# Nanobody replacements at the interface with RelE toxin

The target was the RelE toxin of the bacterial RelE / RelB toxin-antitoxin system.

Target sequence: MEEYARIGYTSGQSFAVLKRKDFARWQVSERLPDTALCKAVEEMKRGLIDADLGGLLYKKRIGRPGSGKSGGYRTLLSARIGGRYVFLHGFSKSEKANITPEERKALQFAGKVFLDLSREALAKALKAGVLLEVHCEQDH

Starting nanobody sequence: QLQLVESGGGLVQAGGSLRLSCTASGSYDIIGWFRQGPGKEREFVAVIFPDDDETYYVDSVKGRFTISRDNAKNTLYLQMNSLKSEDTAVYYCAALQLPKNPKGYWGKGTRVTVSS

All structures and binding effects described here were predicted by computation, and none was measured in the laboratory.

## Positions near target Lys21 and Ala106

The first mutant carried Asp51Glu in the binder (residues are numbered sequentially along each chain). Once this replacement was made, the predicted interaction with the target was greatly strengthened. The starting design could not be placed on the target with confidence, whereas the mutant adopted a defined position in which Glu51 formed a salt bridge with target Lys21. Glutamate has the same charge as aspartate but is one methylene group longer, so the extra reach probably let its carboxylate meet the lysine. This mutant became the running best.

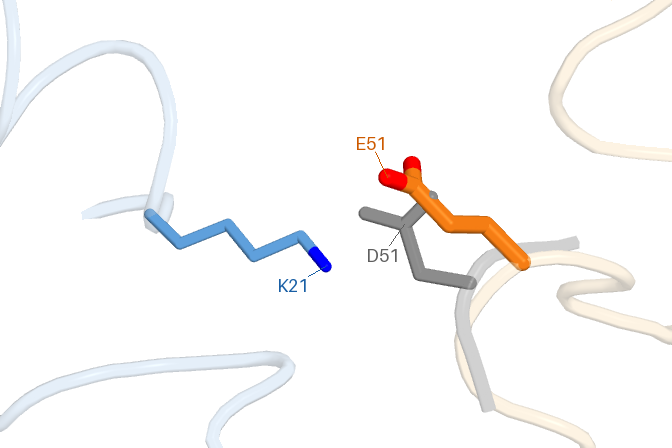
Asp51Glu beside target Lys21, with the old side chain in gray, the new one in orange and the target residue in blue. Here and below, any dashes link polar atoms that lie close in one sampled model; the text goes by what most predictions agree on, which may be fewer bonds.

Swapping in Gly104Pro left the nanobody a much weaker predicted binder, and it was not kept. Gly104 had only grazed target Ala106, while proline lay against target Glu102, Lys105 and Ala106. Elsewhere, however, binder Asp52 lost its salt bridge to target Lys21, and both Asp52 and binder Glu54 lost their packing against target Val130. Proline restricts the backbone and takes more room than glycine, so it may have shifted the binder, gaining local contact at the expense of distant interactions.

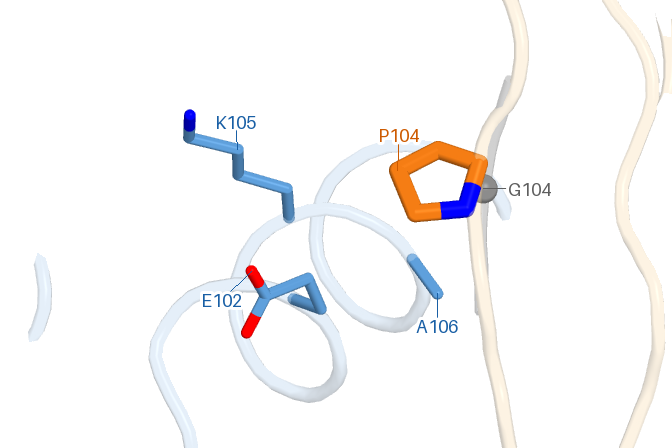
Gly104Pro with target Glu102, Lys105 and Ala106.

## The nonpolar surface at target Phe109, Phe114 and Val130

Upon the Phe49Asp replacement, the complex was predicted to form far less readily than with the running best. Binder Phe49 had rested against target Phe114 and Val130, and with aspartate there the binder could no longer be placed reliably. The likely cause was the loss of a broad hydrophobic contact, compounded by the cost of bringing a carboxylate out of water next to nonpolar side chains.

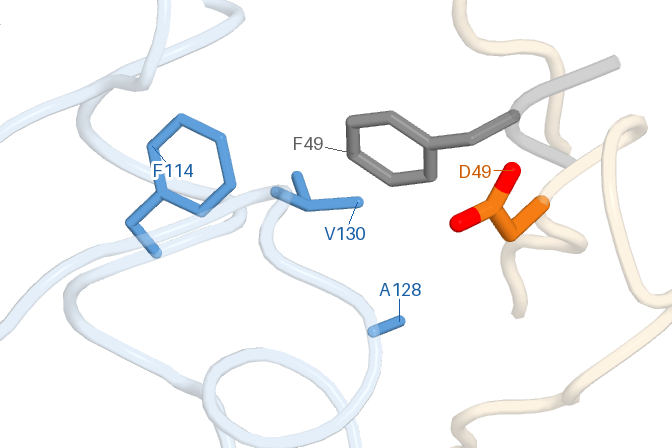
Phe49Asp with target Phe114, Ala128 and Val130.

With Phe49Arg at the same position, the target was expected to be held much more weakly. No dependable binding arrangement emerged. Arginine has a long chain and a flat end group that can stack on aromatic rings, but it is also charged and strongly hydrated. Together with the aspartate result, this suggested that the patch at target Phe114 and Val130 suited neither sign of charge.

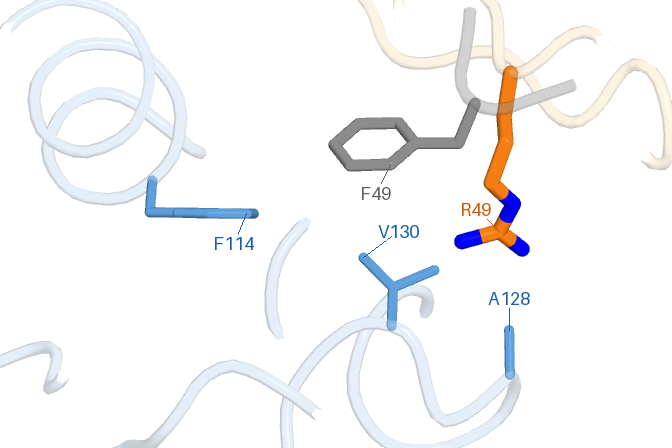
Phe49Arg laid onto the earlier design's pose, with target Phe114, Ala128 and Val130.

The binder with Phe49Tyr was predicted to bind far less avidly than the running best. Although tyrosine kept the aromatic ring and added only a hydroxyl, the position of this mutant on the target was also uncertain. The hydroxyl may have lacked room or a hydrogen-bonding partner near target Phe114 and Val130. All three replacements had brought polarity to a site that apparently preferred a wholly nonpolar side chain, and Phe49 was retained.

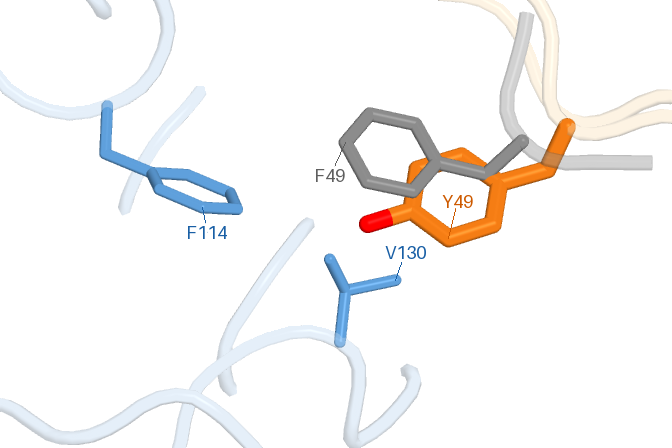
Phe49Tyr laid onto the earlier design's pose, with target Phe114 and Val130.

Ala94Met was, by prediction, a large setback and was discarded. The methyl group of binder Ala94 had sat against target Phe109, and the methionine mutant gave no trustworthy model of the complex. Methionine is ordinarily a good partner for an aromatic ring, so the difficulty was probably its size, in a space that alanine already filled.

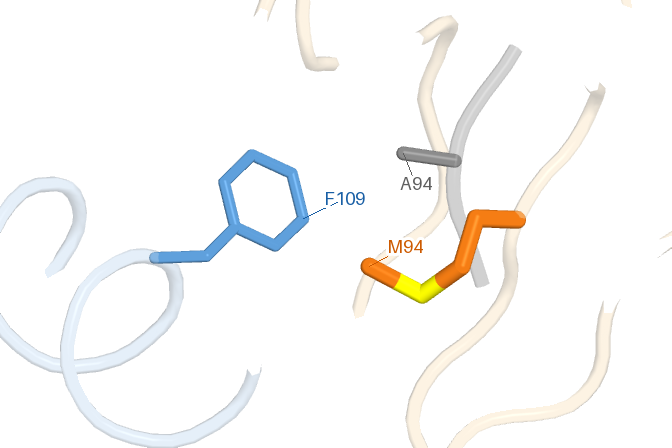
Ala94Met with target Phe109.

## Around target Lys21, Lys124 and Phe109

Once Glu51Tyr was introduced, the computed interaction was severely undermined. The replacement removed the carboxylate that had paired with target Lys21, and the binder no longer had a well-defined placement. Aspartate at this position had offered the charge with less reach, and tyrosine offered reach and bulk without the charge. The position thus appeared to favor both the length and the acidity of glutamate, which was kept.

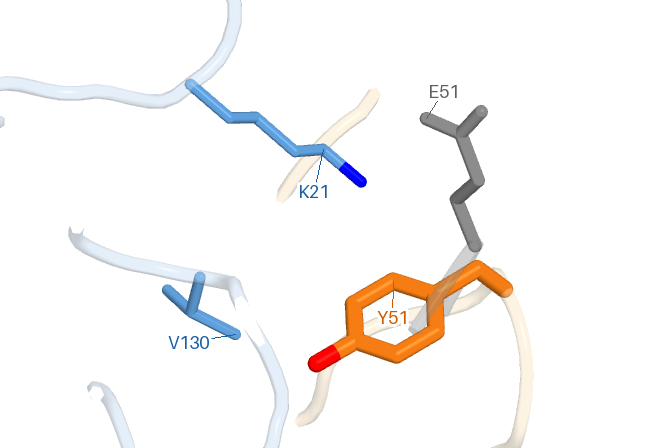
Glu51Tyr laid onto the earlier design's pose, with target Lys21 and Val130.

Swapping in Glu54Met produced a much weaker binder in the prediction. Binder Glu54 had formed a salt bridge with target Lys124 and lain against target Ala128 and Val130, whereas methionine merely rested on Lys124. Farther away, binder Phe34 lost contact with target Val113, and binder Phe44 with target Asp116 and Leu117. Since methionine is of similar length but neutral, the charge pair may have helped to seat the neighboring hydrophobic surface. Glu54 stayed in the running best.

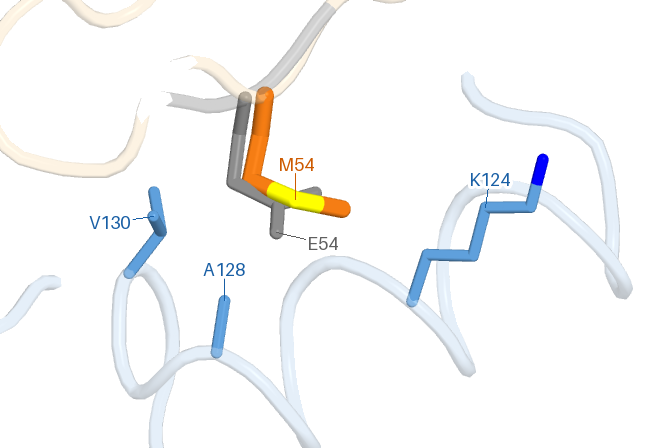
Glu54Met with target Lys124, Ala128 and Val130.

Upon the Asp52Ser replacement, the modelled complex formed far less readily, and the mutant was set aside. Binder Asp52 had paired with target Lys21 and packed against target Val130, but serine only brushed Val130. Binder Glu54 also lost its contact with that valine, and binder Phe44 its contact with target Leu117. The small, neutral serine was probably unable to engage the lysine and the valine together.

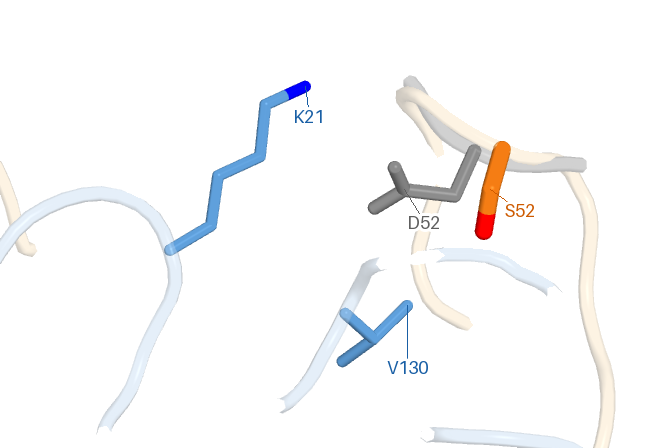
Asp52Ser with target Lys21 and Val130.

With Ala94Val in the binder, the target was expected to be held far more weakly. As with methionine, the alanine contact with target Phe109 gave way to a complex that could not be modelled reliably. Valine adds only two carbons, but it branches close to the backbone and has little freedom to move aside. The results for both larger hydrophobic residues pointed to a tight space, either against the target or within the nanobody itself, and Ala94 was retained.

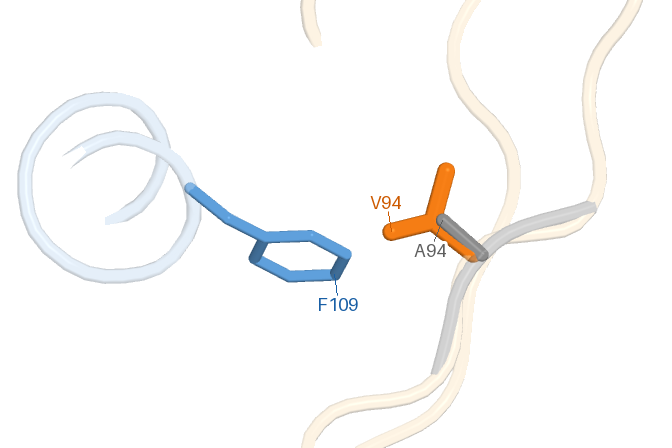
Ala94Val laid onto the earlier design's pose, with target Phe109.

The binder with Asp52Glu was predicted to bind more avidly than the running best. Glu52 made the same salt bridge with target Lys21 and the same contact with target Val130 as aspartate had, while binder Phe44 lost its packing against target Leu117. The contacts therefore did not explain the gain, although the longer side chain may have reached its partners with less strain. The mutant, carrying Asp51Glu and Asp52Glu, became the running best.

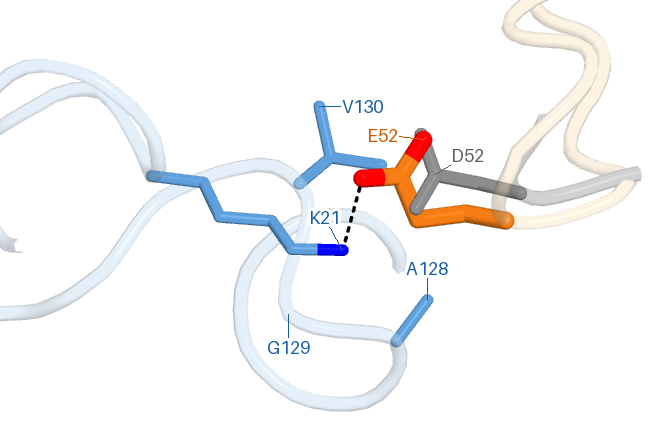
Asp52Glu with target Lys21, Ala128, Gly129 and Val130.

## The flanks of the interface

Pro99Lys was a predicted improvement. Binder Pro99 had made no consistent contact with the target, whereas lysine formed a salt bridge with target Asp22. There were apparent costs: Lys99 lay near the positive target Arg25, binder Asp29 now lay near the negative target Asp22, and binder Tyr56 lost contact with target Val130. The new charge pair presumably outweighed these, though freeing the loop from the constraint of proline may also have contributed. Pro99Lys joined the two glutamate replacements in the running best.

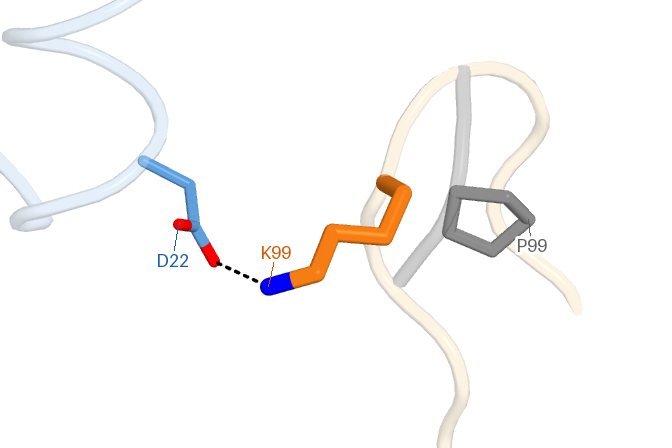
Pro99Lys with target Asp22.

Once Tyr56Trp was made, the predicted interaction was weakened. Binder Tyr56 had lain across target Leu117, Ala121, Lys124 and Ala125, and of these tryptophan retained only Leu117 and Ala125. Target Lys124 also lost its salt bridge with binder Glu54 and its backbone hydrogen bond with binder Thr55. The larger ring seemed to fit this target helix less well and to disturb the polar interactions beside it, so Tyr56 was kept.

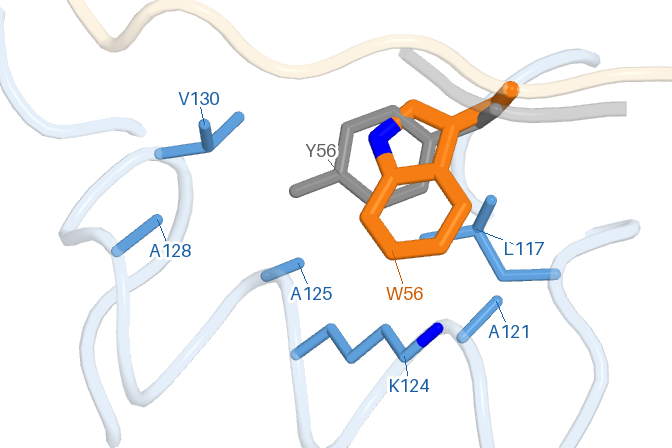
Tyr56Trp with target Leu117, Ala121, Lys124, Ala125, Ala128 and Val130.

Swapping in Pro102Tyr left the nanobody about as good a predicted binder as the running best. Tyrosine preserved the proline's packing against target His89, Glu103 and Leu107 and added a hydrogen bond to His89. Binder Asp29 was also no longer close to target Asp22. These seemingly favorable changes brought no clear gain, perhaps because the new hydrogen bond only replaced one with water. The site tolerated a larger residue, but the replacement was not carried forward.

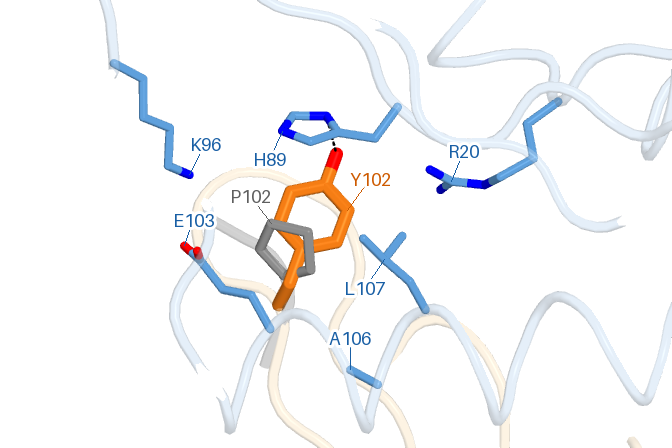
Pro102Tyr with target Arg20, His89, Lys96, Glu103, Ala106 and Leu107.

Upon the Glu52Tyr replacement, the complex was predicted to form about as readily as with the running best. Target Lys21 lost its salt bridges with both binder Glu52 and binder Glu51, while the tyrosine settled against target Lys21, Gly129 and Val130. Packing by the ring may have compensated for the lost charge pairs. Read alongside the serine result, this suggested that position 52 needed to engage both the lysine and the valine, but did not strictly need a charge. Glu52 was retained.

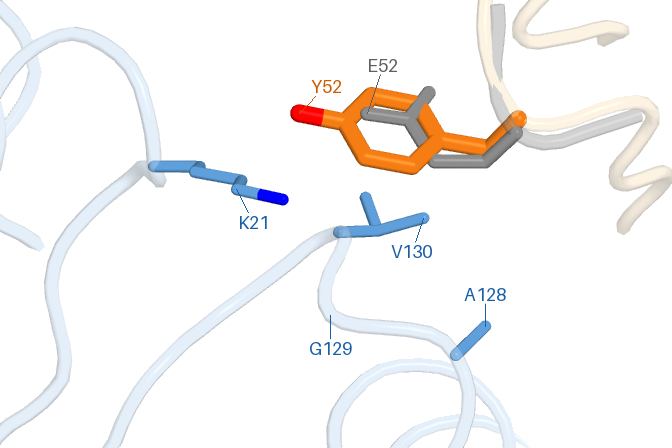
Glu52Tyr with target Lys21, Ala128, Gly129 and Val130.

## The interface as a whole

The best design overall carried Asp51Glu, Asp52Glu and Pro99Lys. It was predicted to bind far better than the starting design, and its interface was modelled with confidence.

Final nanobody sequence: QLQLVESGGGLVQAGGSLRLSCTASGSYDIIGWFRQGPGKEREFVAVIFPEEDETYYVDSVKGRFTISRDNAKNTLYLQMNSLKSEDTAVYYCAALQLKKNPKGYWGKGTRVTVSS

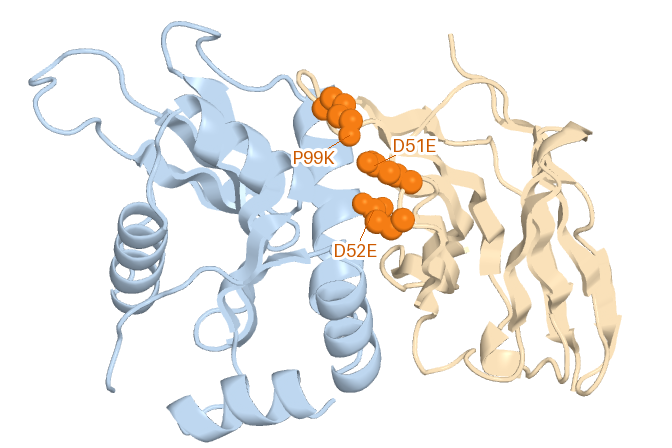
The whole final complex, with the target in pale blue, the binder in pale orange and the side chains that differ from the start as orange spheres.

The predictions favored a closely fitted nonpolar surface against target Phe109, Val113, Phe114 and Val130. Among the residues tried, this meant phenylalanine at binder position 49 and the small alanine at 94. Binder Phe34, Phe44, Val47, Leu96 and Trp106 also contacted this surface, although they were never varied. Beside it, tyrosine suited position 56 better than tryptophan, while position 102 accepted either proline or tyrosine.

Around that surface, the predictions favored long side chains complementary to the target's charges. In the final model, binder Glu51 paired with target Lys21 and Arg25, binder Glu54 with target Lys124, and binder Lys99 with target Asp22. Position 52 did best with a residue large enough to span target Lys21 and Val130, whether glutamate or tyrosine. The predictions argued against charged or hydroxyl-bearing residues at 49, added bulk at 94 or 56, aspartate or tyrosine at 51, serine at 52, methionine in place of the acid at 54, and proline in place of Gly104.